Researcher: How does a binder grip a site that mixes acidic side chains, which like to stay in water, with aromatic rings and exposed backbone? The target is an NADPH-dependent FMN reductase-like domain-containing protein from Actinomycetes.

Its sequence is: MTVVLLISGSTRAASTNSAALRTVQAVAPAGVDARWFGGLADLPAFDPDDDGTARPSVLALREQLSQADAVLFCTPEYAGTLPGSLKNLLDWTVGNADLYEKPTAWINVAALGRGEGAAATLALVLGYVGADVDSDGCARLPVGRDDVGPDGLVGTAEFRSGAIEALNKLVARAAH

The starting 67-residue minibinder is: RRRRRLRRRVRRIERRLERIARELARRGKSREEIAKVIFRILAFLIAGDPDLEDQFPDIFRDVMRVL

In silico complex, binder last:
Amino acid sequence: MTVVLLISGSTRAASTNSAALRTVQAVAPAGVDARWFGGLADLPAFDPDDDGTARPSVLALREQLSQADAVLFCTPEYAGTLPGSLKNLLDWTVGNADLYEKPTAWINVAALGRGEGAAATLALVLGYVGADVDSDGCARLPVGRDDVGPDGLVGTAEFRSGAIEALNKLVARAAH
Amino acid sequence: RRRRRLRRRVRRIERRLERIARELARRGKSREEIAKVIFRILAFLIAGDPDLEDQFPDIFRDVMRVL
Repeated sequence: MTVVLLISGSTRAASTNSAALRTVQAVAPAGVDARWFGGLADLPAFDPDDDGTARPSVLALREQLSQADAVLFCTPEYAGTLPGSLKNLLDWTVGNADLYEKPTAWINVAALGRGEGAAATLALVLGYVGADVDSDGCARLPVGRDDVGPDGLVGTAEFRSGAIEALNKLVARAAH
Repeated sequence: RRRRRLRRRVRRIERRLERIARELARRGKSREEIAKVIFRILAFLIAGDPDLEDQFPDIFRDVMRVL
């Protein structure tokens, strides 16, 4: 059983990024436990003088990262870069080395030609913390508003096939 | 009093980094690789605080000494 932690960079209820990761969760094969990280909005603002040990939301993040064999991100681009909330999550991972050598990848669901600033920033931060970025598991799979069905999932065959492929590559990297 | 508070802040950072350094050593990482990780985490934790920034060499040396 390979545990993959799914982290959406959006706190918006109807985010295409969240729909994408929920779809990854739904299509995950039997040998993969794709776990949703639900605490993004609950994380306090990072304070370098606070080691997080008195913060239940930070402890929960650390526990979920510790139990994950790999992490899969999907984030919108806000103001040319990562959402502040996702950067805040990443800041909390630095001081505990939570992502060091952790297999990681992302799916960029932005329209063609968009999302590159968020992806570049994510790559920069993951490189800083020494995460094991799986370039083969990173994918560009555009998701439009109309691609998300009433169940909150991305319904297109293109996305679902690409998401399975990205997940399988990340899982294969985590296995070795 | 200010010096005592600074020493306590320094010691808290050292304990966090020593734990990480020992964990990485237990995982078989080289001293050089551990130093790179510790350097980056330390720089991150102390950024923007001149009193802590002045302590960087001493903190780094003391953390690496546990290896």

Modeller: It has to cover nonpolar surface while finding partners for the polar groups it buries. Every structure and effect on binding here is computed, not measured.

Researcher: Round 1 changes the binder's I to V at position 20, which rests against target N96.

Modeller: Predicted affinity is higher, so this becomes the parent sequence, the basis for further mutations. Valine keeps that contact, while binder R16 gains target G95 and N96, and binder K29 reaches target Y100. The smaller side chain may let the helix settle closer.

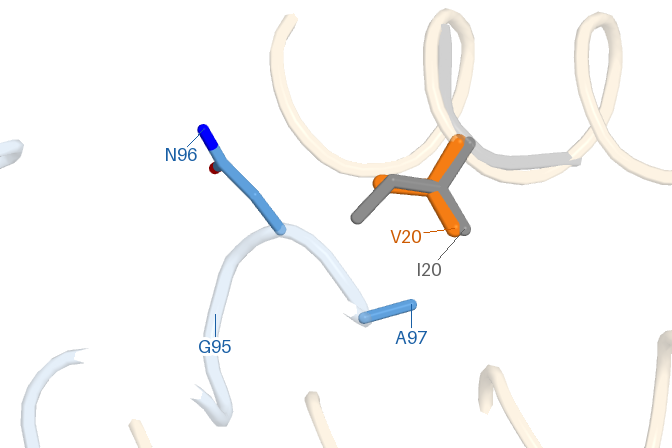
I to V at position 20, with the old side chain gray, the new one orange, and target G95, N96 and A97 blue. Throughout, dashed lines are the polar contacts of just the one model drawn; a bond that most other predictions lack is treated as absent in the text.

Researcher: Round 2 is R to M at position 12, which has no stable contact.

Modeller: Predicted affinity is essentially unchanged, and the parent sequence stays. Methionine finds no lasting partner either.

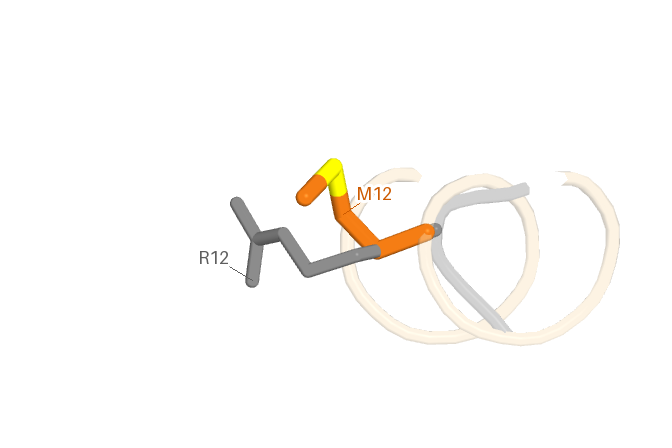
R to M at position 12, with no target residue near enough to show.

Researcher: Round 3 combines R to K at position 9, R to M at position 12 and R to K at position 40. Binder R9 pairs with target D49, and binder R40 hydrogen-bonds to the backbone of target G127 and Y128.

Modeller: The set is computed to be neutral and is dropped. Binder K9 keeps the salt bridge, and the methionine meets target D51. Binder K40 stays against target Y128 but loses the side-chain hydrogen bonds. Gains and losses may cancel.

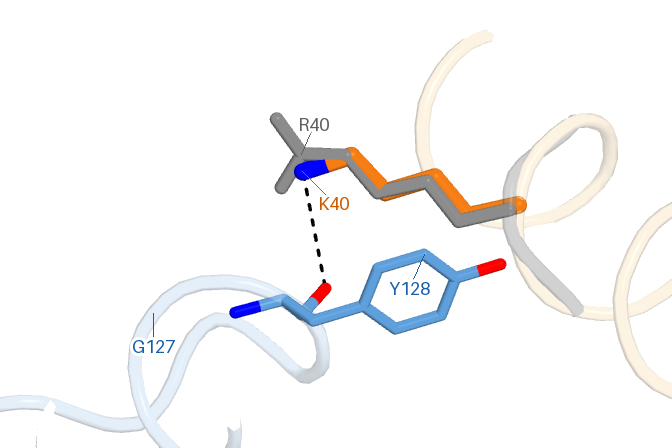
R to K at position 40, beside target G127 and Y128.

Researcher: Round 4 makes R to K at position 16 and L to F at position 45. The arginine touches target D51, G95 and N96; the leucine grazes target F46 and P48.

Modeller: The pair is predicted to diminish binding. Phenylalanine lies against target F46, P48 and G95, but lysine loses target D51, and binder K29 leaves target Y100. Those losses may outweigh the added packing.

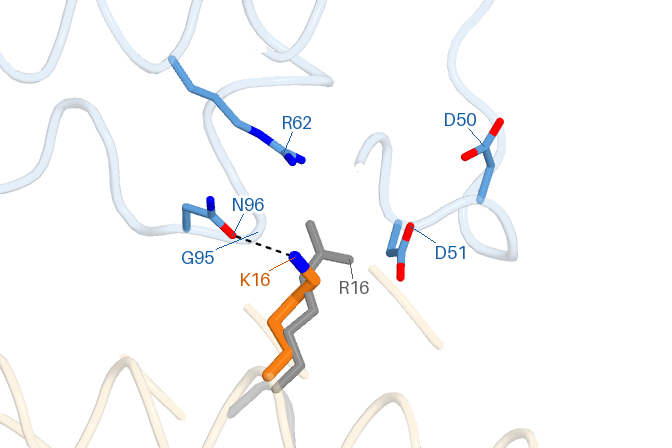
R to K at position 16, near target D51, G95 and N96.

Researcher: Round 5 pairs R to M at position 12 with K to R at position 36. Neither old residue holds the target steadily.

Modeller: Predicted affinity stays level, and neither is kept. Methionine only brushes target D51, and the new arginine has no consistent partner.

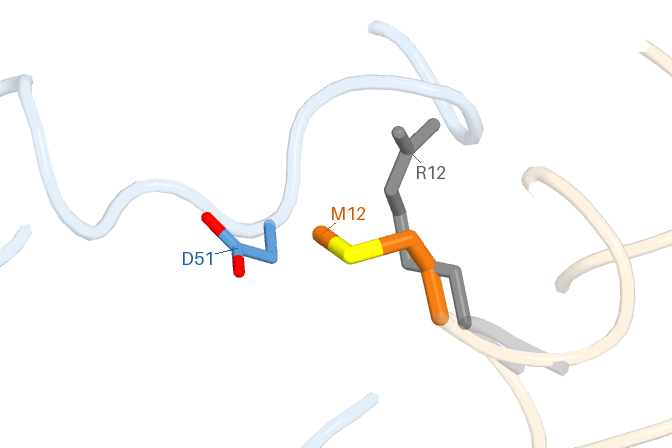
R to M at position 12, beside target D51.

Researcher: Round 6 brings R to N at position 16, F to Y at position 44 and L to R at position 45. Besides the two positions from round 4, that alters a ring nestled against target F46, D91, V94 and Y128.

Modeller: Predicted affinity is much lower. Tyrosine hydrogen-bonds to target D91 and arginine to the backbone of target P48, but asparagine gives up target D51 and N96. Burying polar groups by this largely nonpolar patch may cost more than the new bonds repay.

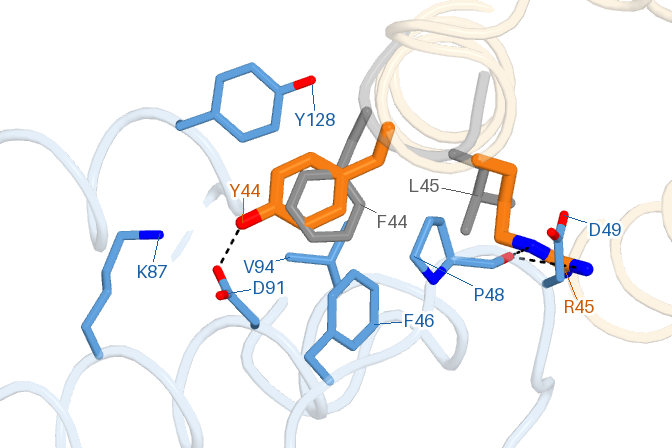
F to Y at position 44 and L to R at position 45, near target F46, P48, D91 and V94.

Researcher: Round 7 repeats F to Y at position 44 with L to Y at position 17, where leucine skims target G95.

Modeller: This is computed to be strongly unfavorable. The tyrosines hydrogen-bond to target D91 and the G95 backbone, yet binder V20 and I41 lose their packing. The extra bulk may push these neighbours off the surface.

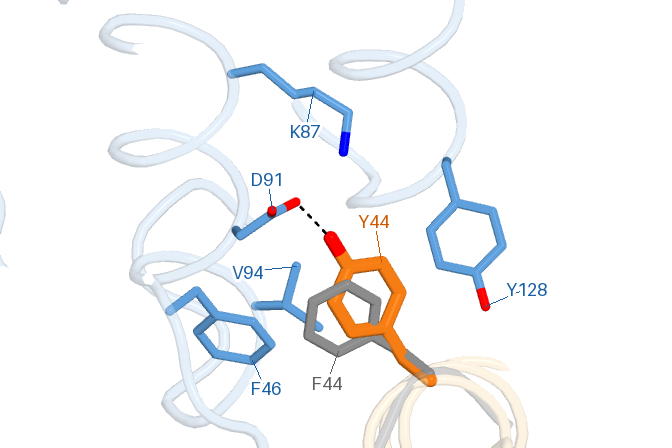
F to Y at position 44, among target F46, D91, V94 and Y128.

Researcher: Round 8 has F to H at position 39, R to K at position 40 and P to A at position 50. Only the arginine has steady partners, target G127 and Y128.

Modeller: Predicted binding hardly moves, so the parent sequence stands. Lysine retains packing on target Y128 and a hydrogen bond from its own backbone, which may suffice. The other two remain uninvolved.

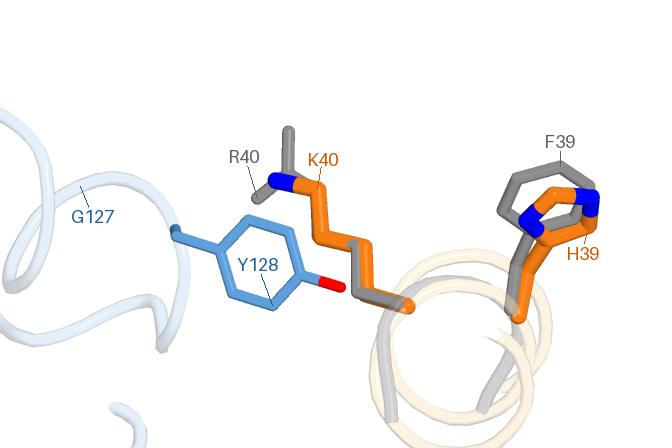
R to K at position 40 and F to H at position 39, with target G127 and Y128.

Researcher: What about round 9, with R to Q at position 16, beside target D51, G95 and N96, and F to Y at position 44, on the patch around target F46?

Modeller: Predicted affinity is lower. Glutamine touches target D51 and bonds to the G95 backbone, while tyrosine again bonds to target D91. All three variants with this tyrosine fare worse, suggesting that its hydroxyl is costly to bury, though none isolates it.

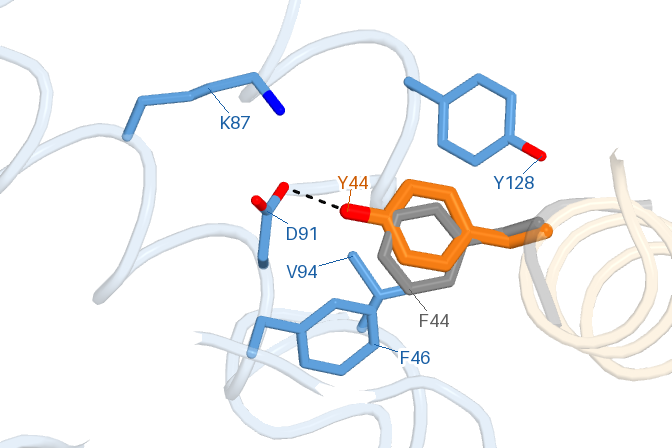
F to Y at position 44, facing target F46, D91 and V94.

Researcher: Round 10 is E to R at position 23, where glutamate lacks a regular partner.

Modeller: It is computed to be neutral and is not retained. The new arginine bonds to the backbone of target N96, while binder R16 loses its bond to that residue, possibly an even trade.

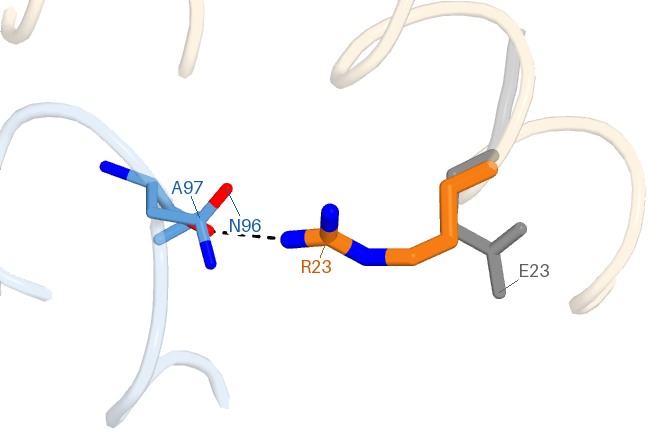
E to R at position 23, beside target N96 and A97.

Researcher: Round 11 makes R to K at position 16 and F to S at position 44, replacing residues that touch target D51 and F46, respectively.

Modeller: These are predicted to diminish binding greatly. No reliable bound arrangement emerges, so contacts cannot be assigned. Serine presumably cannot replace the ring's nonpolar surface, although the lysine may contribute.

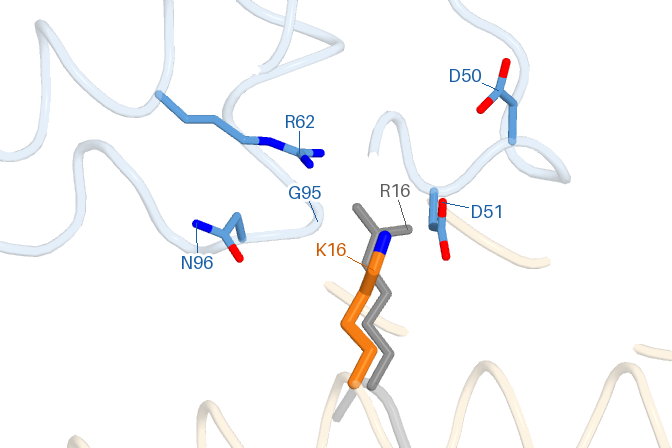
R to K at position 16, with target D51, G95 and N96.

Researcher: Round 12 is L to T at position 17, which lightly touches target G95.

Modeller: Predicted affinity is about the same, and leucine stays. Threonine loses that faint contact, which apparently matters little.

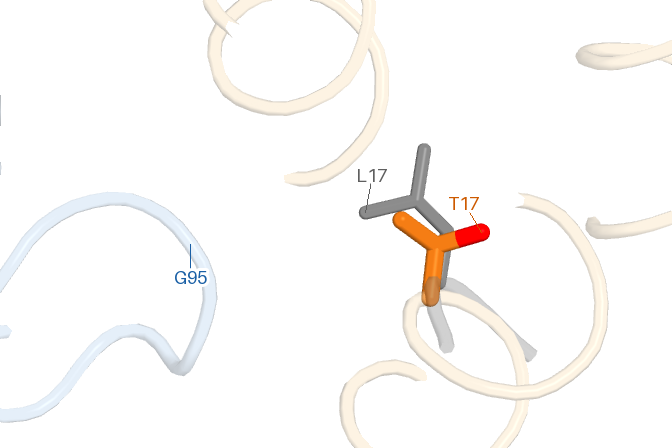
L to T at position 17, near target G95.

Researcher: Round 13 joins R to K at position 9, R to Q at position 16 and E to R at position 23. The first arginine pairs with target D49, the second touches target D51, G95 and N96 near target R62, and the glutamate is unengaged.

Modeller: Together they are predicted to boost binding, and all enter the parent sequence. Lysine keeps the salt bridge, glutamine bonds to the backbone of target G95, and binder R23 bonds to both backbone and side chain of target N96. Binder R12 also reaches the backbone of target D49. Glutamine may ease repulsion from target R62 while leaving target N96 to the new arginine, but the credit belongs to the set.

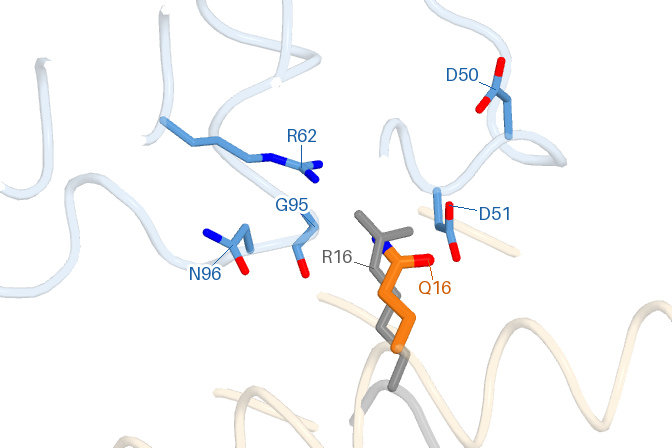
R to Q at position 16, near target D51, R62, G95 and N96.

Researcher: Round 14 makes Q to R at position 16, R to E at position 23 and L to N at position 45. That replaces the partners of target G95 and N96, plus the leucine bordering target F46 and P48.

Modeller: Predicted affinity is far lower. Glutamate loses target N96, the positive charge near target R62 returns, and asparagine only grazes target P48. The loss exceeds the previous gain, hinting that position 45 also dislikes polarity.

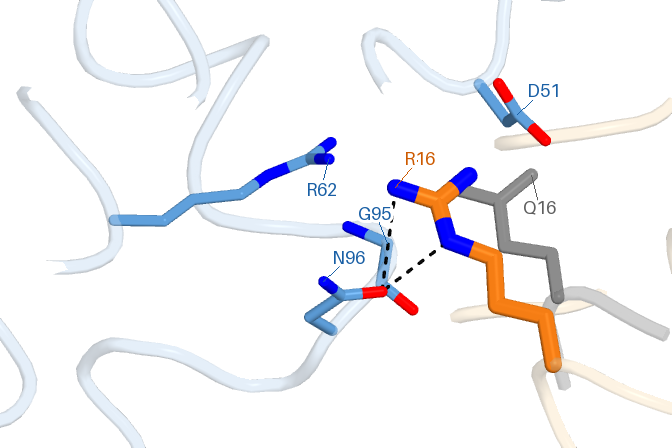
Q to R at position 16, beside target D51, R62, G95 and N96.

Researcher: Round 15 has R to K at position 40, F to M at position 44 and L to I at position 45. The old residues span the patch from target Y128 to F46 and P48.

Modeller: The combination is computed to be unfavorable. Lysine holds target Y128, but methionine misses it, and isoleucine no longer brushes target F46. A flexible chain may cover this patch less well than a ring.

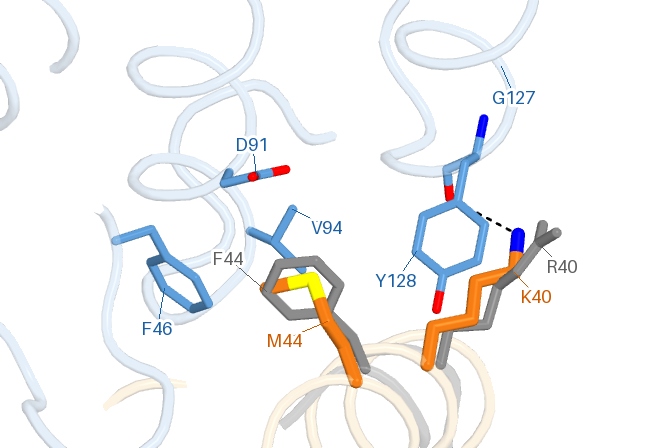
F to M at position 44 and R to K at position 40, with target F46, V94, G127 and Y128.

Researcher: Round 16 is R to Y at position 12 and K to E at position 29. Arginine bonds to the backbone of target D49, and lysine forms a salt bridge with target E101.

Modeller: Predicted affinity is lower. Tyrosine lies against target D50 and D51 and hydrogen-bonds to the latter, but glutamate faces target E101. Turning attraction into repulsion is a plausible cause.

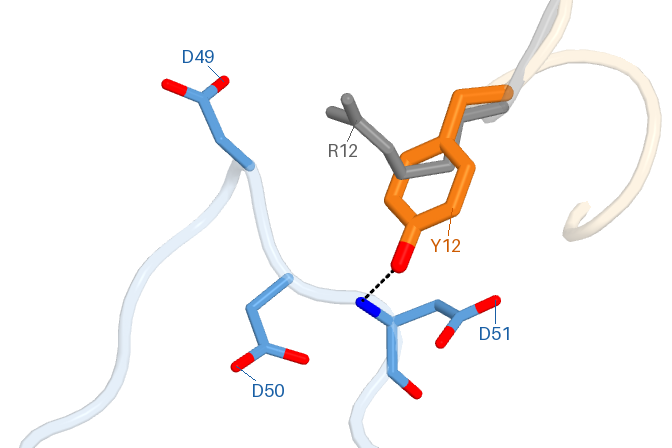
R to Y at position 12, by target D49, D50 and D51.

Researcher: Round 17 alters the same partners of target D49 and E101, with R to M at position 12 and K to N at position 29.

Modeller: This pair is computed to be favorable and joins the parent sequence. Methionine rests on target D49 and D51, and asparagine hydrogen-bonds to target E101. Methionine was neutral earlier, so the gain may come from asparagine or from the changed surroundings.

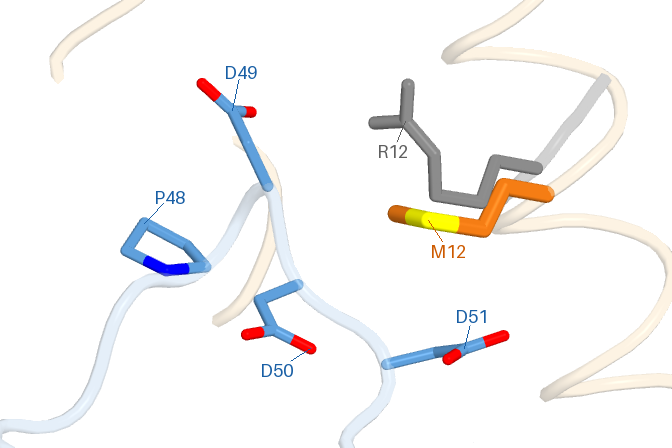
R to M at position 12, along target P48, D49, D50 and D51.

Researcher: Round 18 makes M to L at position 12, R to Y at position 27 and R to Y at position 40. Methionine touches target D49 and D51, binder R27 pairs with target E101, and binder R40 holds target G127 and Y128.

Modeller: Predicted affinity is much lower, with no dependable placement of the binder. Losing both arginines' polar interactions could be responsible, but there are no new contacts to judge by.

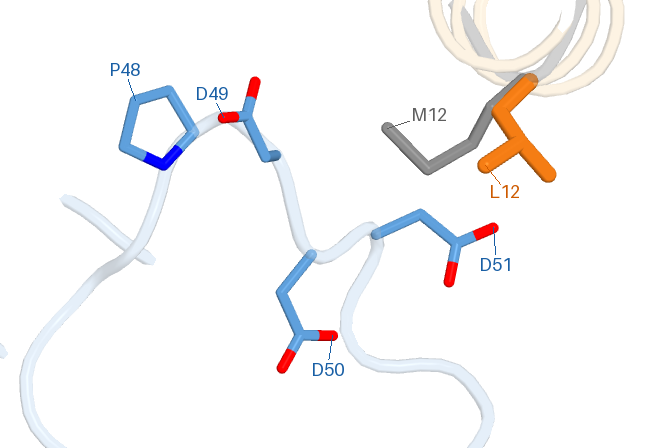
M to L at position 12, overlaid on the parent sequence's pose, near target D49 and D51.

Researcher: Which design comes out best?

Modeller: The one from round 17, with predicted affinity far higher than at the start. It carries K9, M12, Q16, V20, R23 and N29.

Its sequence is: RRRRRLRRKVRMIERQLERVARRLARRGNSREEIAKVIFRILAFLIAGDPDLEDQFPDIFRDVMRVL

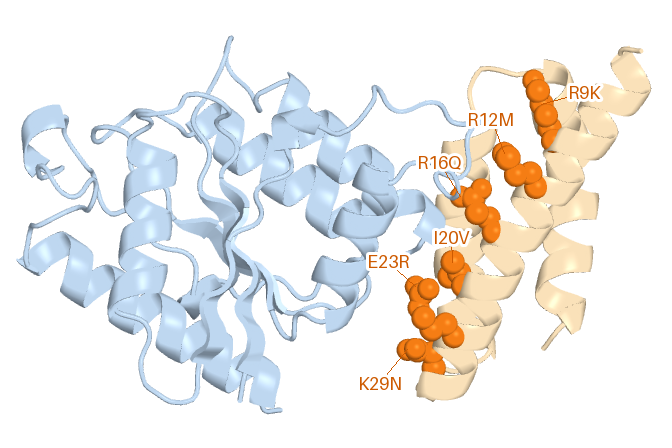
The final complex, with the target pale blue, the binder pale orange and side chains that differ from the start as orange spheres.

Researcher: What does this target want from a binder?

Modeller: The predictions favor phenylalanine at position 44 against target F46, D91 and V94, supported by nonpolar binder V20, L24, V37 and I41. Around these, they favor positive charges at positions 9 and 27 for target D49 and E101, and arginine or lysine at position 40 for target Y128. Glutamine at position 16 does well alongside arginine at 23 and lysine at 9, as does methionine at 12 with asparagine at 29.

Judging from combined mutations, they disfavor replacing the ring at position 44, a polar residue at 45, a bulky one at 17, an acid at 29, and tyrosines at 27 and 40. Extra hydrogen bonds alone do not ensure higher predicted affinity.